The binder covered a face of the target's β-sheet, where hydrophobic and polar side chains lay side by side, and reached onto neighbouring helices and loops. The target was a nuclear transport factor 2 family protein from Rhodobacterales, and the binder a 68-residue minibinder. All structures and binding effects described here were computed, not measured.

Target sequence: MICATPLSETGPRALSRVLVLSLALIGAGAQAQEASTPVTEPDTVPLIEPSYATALIRDVLAAVNHGNCTGNYTVLRDHAAPDFALANDPTRLAGLFTTLRTERLDLLQAMVVDPVILQGDLSPSGQELRLTGYVPLQPRHVSFDLVFGQEGRRWLLLGISVGAFDPIEPPPAE

Starting design: MIGKNGKVPLSEEEKEEIKKIIRERGVEIGKFIYNGKTEEFYVFYFKEKNRLGILSDNDDLRVFRVEQ

Co-folded model of the target and the binder:
């Protein structure tokens, strides 16, 4: 398993460039982001491309999967923001994922199954990003609630919750 | 998909009914570690309504539509 694959060269800034692409999908043409359009409430993080948000989620879930497979959560701890790493030992982190381990839920599926991001919030300072949603995995969906803090050009994990729930109907076999 | 409004607005009566269900039925307990703090919270799936609920120790309840 490879969890140390470099996720970003310039993560948050790369997302800004891709955000311009998203605007092209809606309006076509070079548009000024002046206040001519009321941007009163970004229900999204318009500076973060969905594919980059997906990468952040997958990177975390991969680190969790490695911990679940090996019993070693030091990579998850040390890949995260410094304050998170200082506050949490690997045993405390392991406790978060007991349901995933006891049910043998395979998080490797998250590399190919797209997450559903139910809420993305950027803090008023622009320094924290919260991504809440789930990945529709088999046999159970896996929920996530992740906070990332901006450290230079990177978004590093600052808060985490992962759970599991049963969908109303099983996803169709693909 | 970023930017979807998955959050369900709830009246105070609806919130209290959901909190009662969560407390009585025994649901998955997840922990949210944030900036060195640990909060206990309950993750609950309302099958009949296809809703995912998250209730924190601080009585903060968020409910989301599950897309499918």
């Amino acid at each position: 398993m490879i969890c140390a694959t470099p996720l970003s060269e310039t993560g948050p800034r790369a997302l800004s460039r891709v955000l311009v692409l998203s605007l092209a999908l809606i309006g076509a043409g070079a548009q000024a982001q002046e206040a001519s359009t009321p941007v009163t409430e970004p229900d999204t993080v318009p500076l973060i491309e969905p594919s980059y948000a997906t990468a952040l989620i997958r990177d975390v879930l991969a680190a969790v999967n490695h911990g679940n497979c090996t019993g070693n959560y030091t990579v998850l701890r040390d890949h995260a923001a410094p304050d998170f790493a200082l506050a949490n030992d690997p045993t405390r982190l392991a406790g978060l994922f007991t349901t995933l381990r006891t049910e043998r839920l395979d998080l490797l599926q998250a590399m190919v199954v797209d997450p559903v991001i139910l809420q993305g919030d950027l803090s008023p300072s622009g320094q924290e990003l919260r991504l809440t949603g789930y990945v529709p995995l088999q046999p159970r969906h896996v929920s996530f609630d992740l906070v990332f803090g901006q450290e230079g050009r990177r978004w590093l994990l600052l808060g985490i919750s992962v759970g599991a729930f049963d969908p109303i109907e099983p996803p169709p076999a693909e | 998909m970023i930017g979807k409004n998955g959050k369900v607005p709830l009246s105070e009566e609806e919130k209290e009914e959901i909190k009662k269900i969560i407390r009585e039925r025994g649901v998955e307990i997840g922990k949210f570690i944030y900036n060195g703090k640990t909060e206990e919270f309950y993750v609950f799936y309302f099958k009949e309504k296809n809703r995912l609920g998250i209730l924190s120790d601080n009585d903060d309840l968020r409910v989301f539509r599950v897309e499918q």

The first variant changed Asn5 to Ser, in a binder loop where the asparagine grazed target Leu118. Following this change, the target was predicted to be bound about as well as by the starting design, which was retained. The variant could not be placed reliably, so its contacts were unknown.

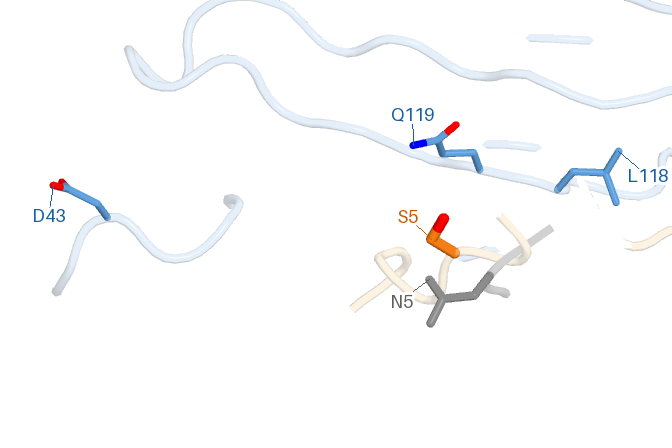
Asn5 to Ser, with the old side chain in gray, the new one in orange, and target Asp43, Leu118 and Gln119 in blue. In every panel, a dashed line is a polar contact in that particular model; a bond that most other predictions lack is treated as absent in the text.

Val66 to Trp replaced a loop residue that rested against target Tyr134 and Phe165. In sum, the prediction was a setback. No dependable pose emerged, though the indole may have been too bulky for the space valine occupied.

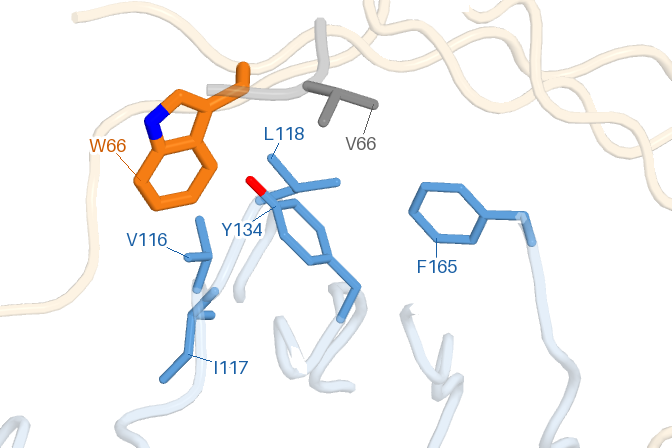
Val66 to Trp, laid onto the earlier pose, near target Leu118, Tyr134 and Phe165.

Phe64 to Leu altered the binder's fourth strand, where the ring lay against target Leu118, Gln119 and Thr132. The computed consequence was weakened binding. The new contacts were uncertain, but leucine plausibly covered less of this patch than the broad ring had.

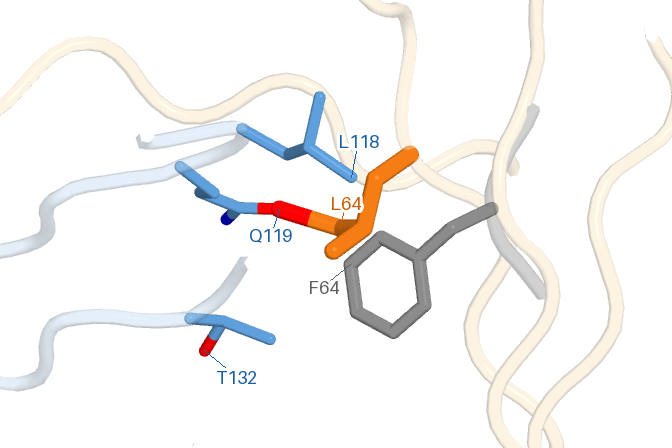
Phe64 to Leu beside target Leu118, Gln119 and Thr132.

Gly3 to Asn added a side chain at a loop position with no consistent target contact. Introduced into this binder, it was about neutral for predicted binding and was not kept. The pose shifted and the asparagine only brushed target Ile117, probably too lightly to matter.

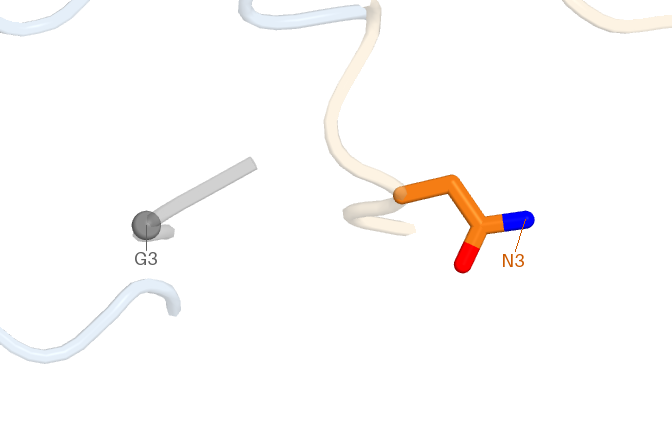
Gly3 to Asn, with the old binder laid onto the new pose and no target residue close enough to draw.

Phe41 to Gln, in the second strand, replaced a ring that leaned on target Ser161. With this change, the binder was expected to bind far more tightly, and the variant became the best design so far. Gln41 hydrogen-bonded to target Asp145 and Ser161, suggesting that an amide suited this polar spot better than a hydrophobic ring. As the pose shifted, binder Phe32 met target Asp145, binder Val43 took over from Tyr45 against target Phe165, and Tyr45 bonded to the backbone of target Glu169. Binder Glu67 lost its backbone bond to target Tyr134.

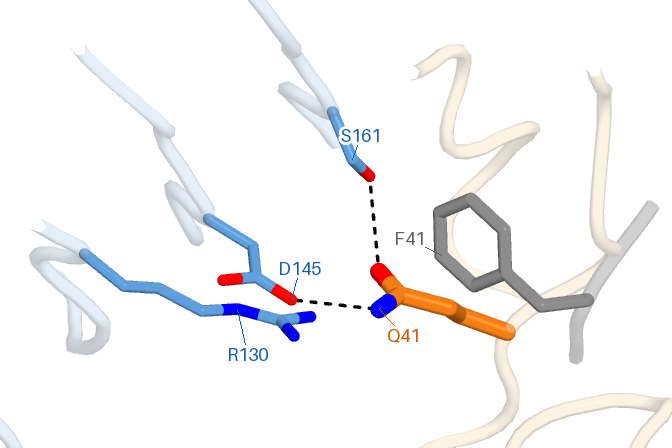
Phe41 to Gln beside target Arg130, Asp145 and Ser161.

Ile54 to Asp altered a third-strand residue in light contact with target Thr132. Following it, the target was predicted to be bound far worse than by the best design so far, and no reliable pose was found. So slight a contact hardly explained the loss; aspartate, a poor strand former, may have unsettled the binder's own fold.

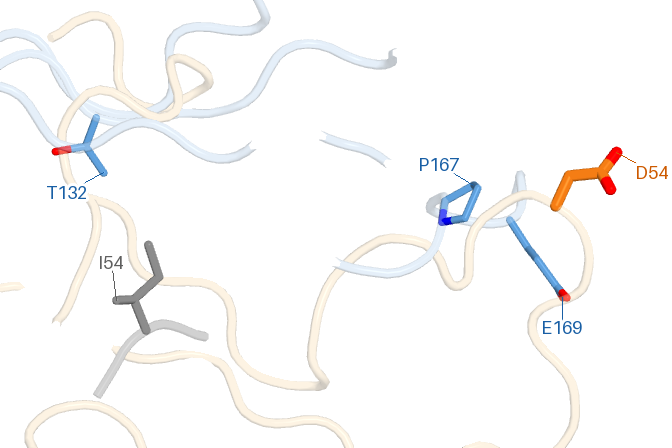
Ile54 to Asp, laid onto the earlier pose, near target Thr132, Pro167 and Glu169.

Phe32 to Asp replaced a first-strand ring nestled among target Arg130, Asp145, Val147, Gly159, Ile160 and Ser161. The prediction amounted to a large setback. The pose moved, and the new carboxylate sat close to target Asp145, so charge repulsion probably compounded the loss of packing.

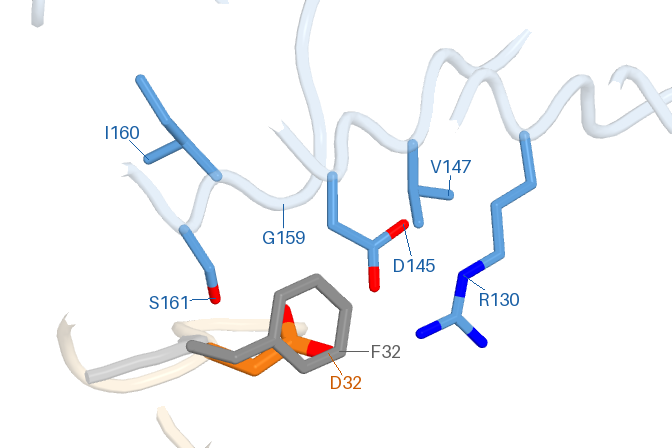
Phe32 to Asp among target Arg130, Asp145, Val147, Ile160 and Ser161.

Lys7 to Ser shortened a loop residue that just reached target Gln119. The modelled consequence was roughly preserved binding, and lysine stayed. Ser7 made no lasting contact, while in the shifted pose binder Lys4 gained a backbone hydrogen bond with target Gly120, perhaps offsetting any small loss.

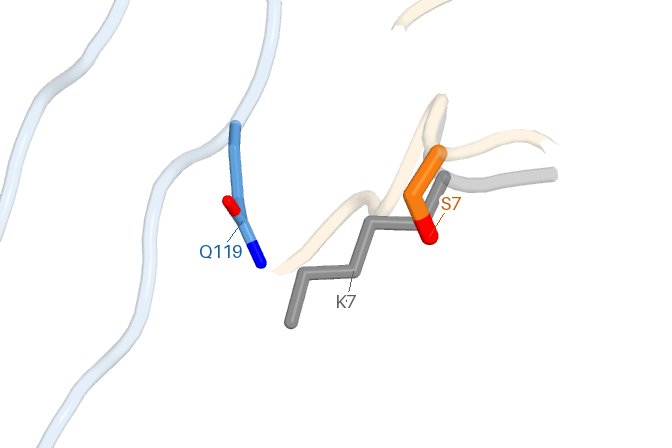
Lys7 to Ser beside target Gln119.

Ile29 to Asn changed a first-strand residue that skimmed target Ser143 and the stretch from Ser161 to Ala164. In this binder it was predicted to be about neutral, and it was not carried forward. The pose shifted, Asn29 held no regular contact, and binder Tyr45 lost its bond to target Glu169. These contacts apparently contributed little.

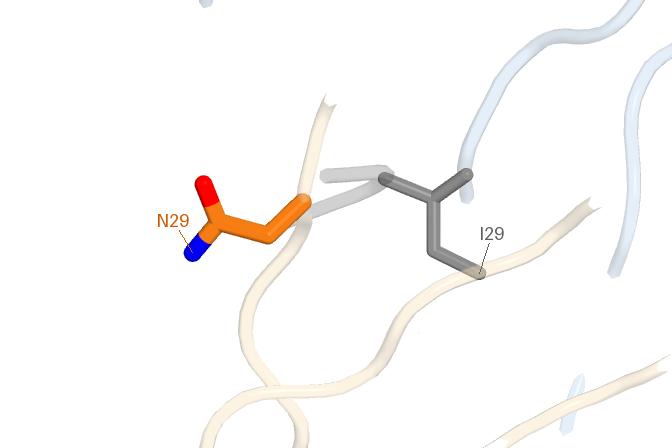
Ile29 to Asn, with the old binder laid onto the new pose and no target residue close enough to draw.

Gln41 to Ser shortened the side chain that hydrogen-bonded to target Asp145 and Ser161. With serine, the binder was expected to bind far less tightly. It could not be positioned with confidence, but polarity alone seemed insufficient: glutamine's length was probably needed to reach both partners.

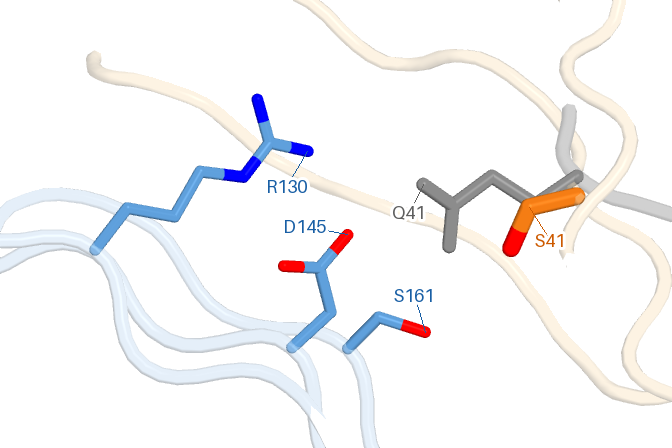
Gln41 to Ser beside target Arg130, Asp145 and Ser161.

Lys31 to Pro, in the first strand, replaced a residue lying against Leu96 of a target helix. Following this change, the target was predicted to be bound better, and the variant, carrying Pro31 and Gln41, became the best design so far. Proline kept the Leu96 contact, and in a shifted pose its backbone accepted a hydrogen bond from target Ser161. Its rigid, nonpolar ring may have both suited the leucine and steadied the binder's backbone.

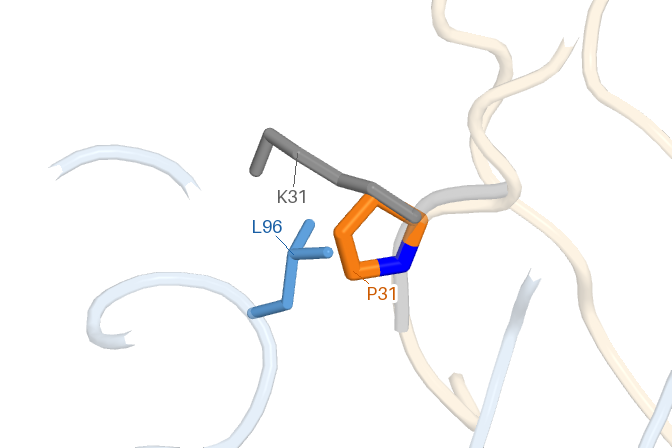
Lys31 to Pro beside target Leu96.

Leu52 to Lys altered a third-strand residue seated against target Leu118 and Phe165. Overall, this was a large computed setback. Lysine still touched Leu118 but no longer Phe165, and binder Arg62 lost a hydrogen bond to target Gln119. A charged group was probably a poor match for this hydrophobic patch.

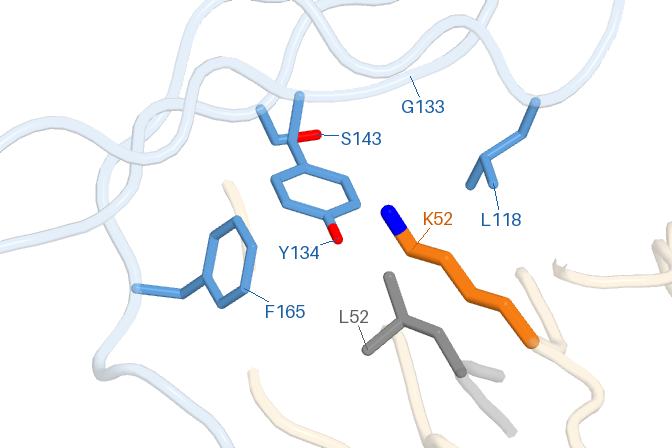
Leu52 to Lys near target Leu118, Tyr134 and Phe165.

Gly3 to Leu changed a loop residue that by then shared a backbone hydrogen bond with target Gly120. The predicted consequence was strengthened binding, and Leu3 joined Pro31 and Gln41 in the best design so far. Leucine settled against target Ile48, Gly120, Leu122 and Leu129. Binder Asn5 and Gly6 gained hydrogen bonds to target Gln119 and Leu118 respectively, while binder Arg62 lost its bond to Gln119. Burying a hydrophobic side chain likely anchored the loop in a way the polar asparagine, tried in an earlier design, had not.

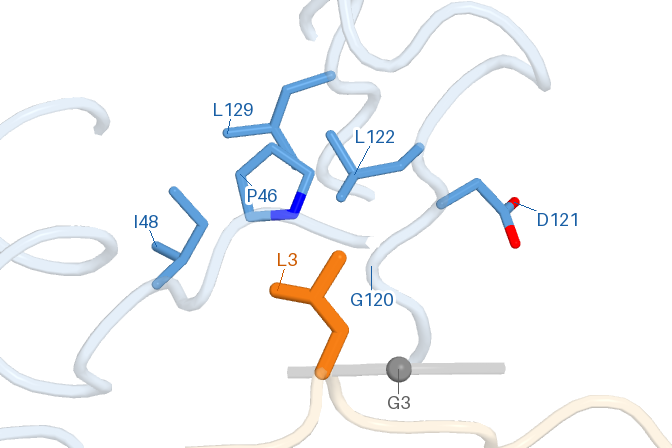
Gly3 to Leu among target Ile48, Gly120, Leu122 and Leu129.

Phe32 to Ala removed the ring that contacted target Arg130, Asp145, Val147, Ile160 and Ser161. Introduced into this binder, it was a large setback for predicted binding. Alanine scarcely reached Ile160 and Ser161, and neighbouring binder Ile33 lost its packing against target Phe84 and Ile160. Since alanine added no charge, the missing ring was probably much of the trouble with aspartate too.

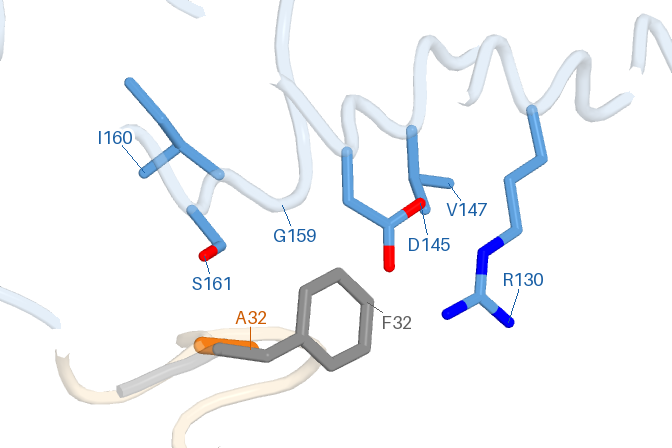
Phe32 to Ala among target Arg130, Asp145, Val147, Ile160 and Ser161.

Gln68 to Glu changed the binder's C-terminal residue, which had no persistent contact with the target. With glutamate, the binder was expected to bind about as tightly, and glutamine was retained. Glu68 found no steady partner either, which likely explained the tolerance, although binder Lys7 stopped packing against target Gln119.

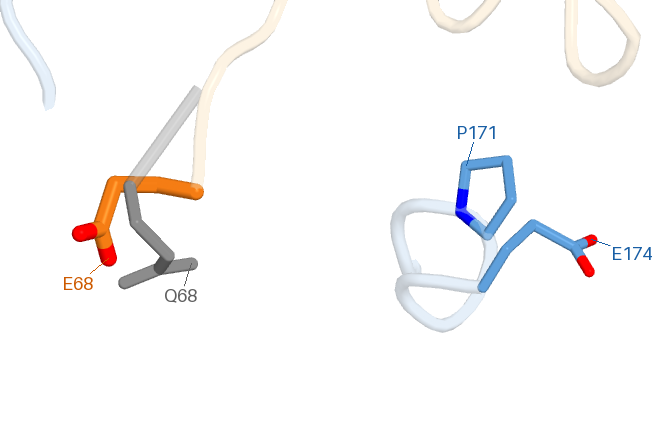
Gln68 to Glu near target Pro171 and Glu174.

Ile29 to Met lengthened the residue that lightly touched target Ser143 and Ser161 through Ala164. Following this change, the target was predicted to be bound far worse than by the best design so far. Yet methionine pressed against target Ser143 and Phe144 and formed a backbone hydrogen bond with target Gly163. Other hydrogen bonds appeared too, while binder Leu3 lost contact with target Ile48 and binder Asn5 lost its bond to target Gln119. The contacts did not explain so large a drop.

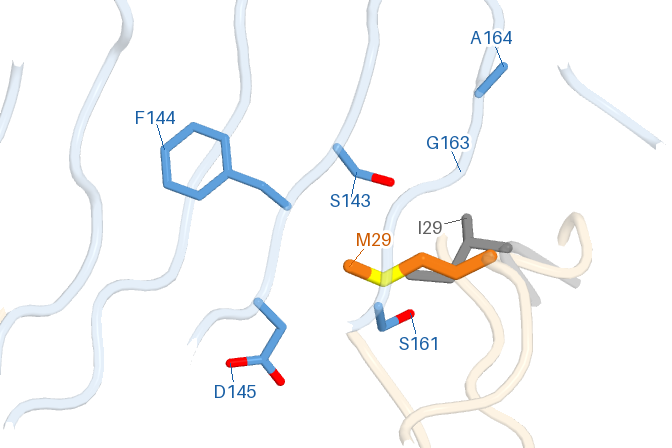
Ile29 to Met near target Ser143, Phe144 and Gly163.

Pro31 to Asn replaced the ring resting on target Leu96. In sum, the prediction was a large setback. Asparagine made only glancing contact with target Leu96, Ile160 and Ser161, and binder Asn5 lost its bond to target Gln119. Both proline and lysine had offered Leu96 a run of nonpolar carbons, which the short amide presumably could not replace.

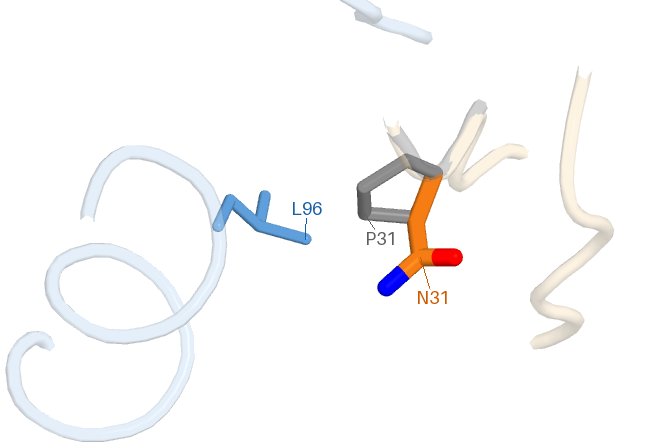
Pro31 to Asn beside target Leu96, with the old binder laid onto the new pose.

The best design overall combined Gly3 to Leu, Lys31 to Pro and Phe41 to Gln. It ranked far above the start in predicted binding, and its interface was modelled with confidence.

Final design: MILKNGKVPLSEEEKEEIKKIIRERGVEIGPFIYNGKTEEQYVFYFKEKNRLGILSDNDDLRVFRVEQ

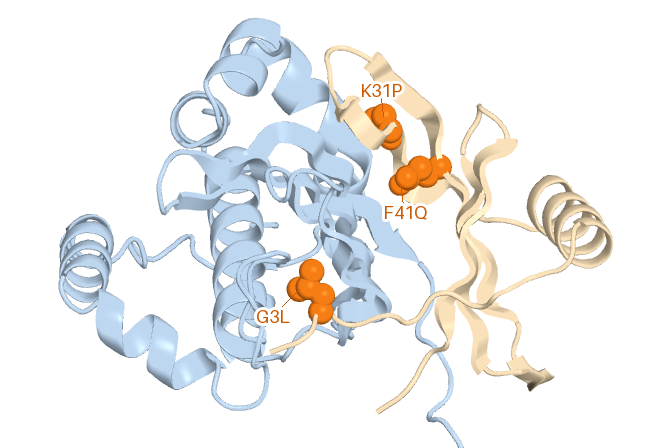
The whole final complex, with the target in pale blue, the binder in pale orange and the side chains that differ from the start as orange spheres.

The predictions favored a binder with a large aromatic residue at position 32, spread over the target's sheet around Val147 and Ile160, and a glutamine at 41 to bridge target Asp145 and Ser161. Around these, they favored nonpolar side chains: leucine at 3 for target Ile48, Leu122 and Leu129, proline at 31 for target Leu96, leucine at 52 for target Leu118 and Phe165, and phenylalanine at 64 for target Leu118, Gln119 and Thr132. The backbone pairing of binder Ile33 with target Ile160 and the salt bridge from binder Arg62 to target Asp145 were present in both the starting and final designs, though neither binder residue was varied.

The changes tried at binder positions 5, 7 and 68 made little computed difference. The predictions argued against small or acidic residues at 32, phenylalanine or serine at 41, asparagine at 31, lysine at 52, leucine at 64 and tryptophan at 66. They also disfavored aspartate at 54 and methionine at 29, so a position in only light contact with the target was not necessarily free to change.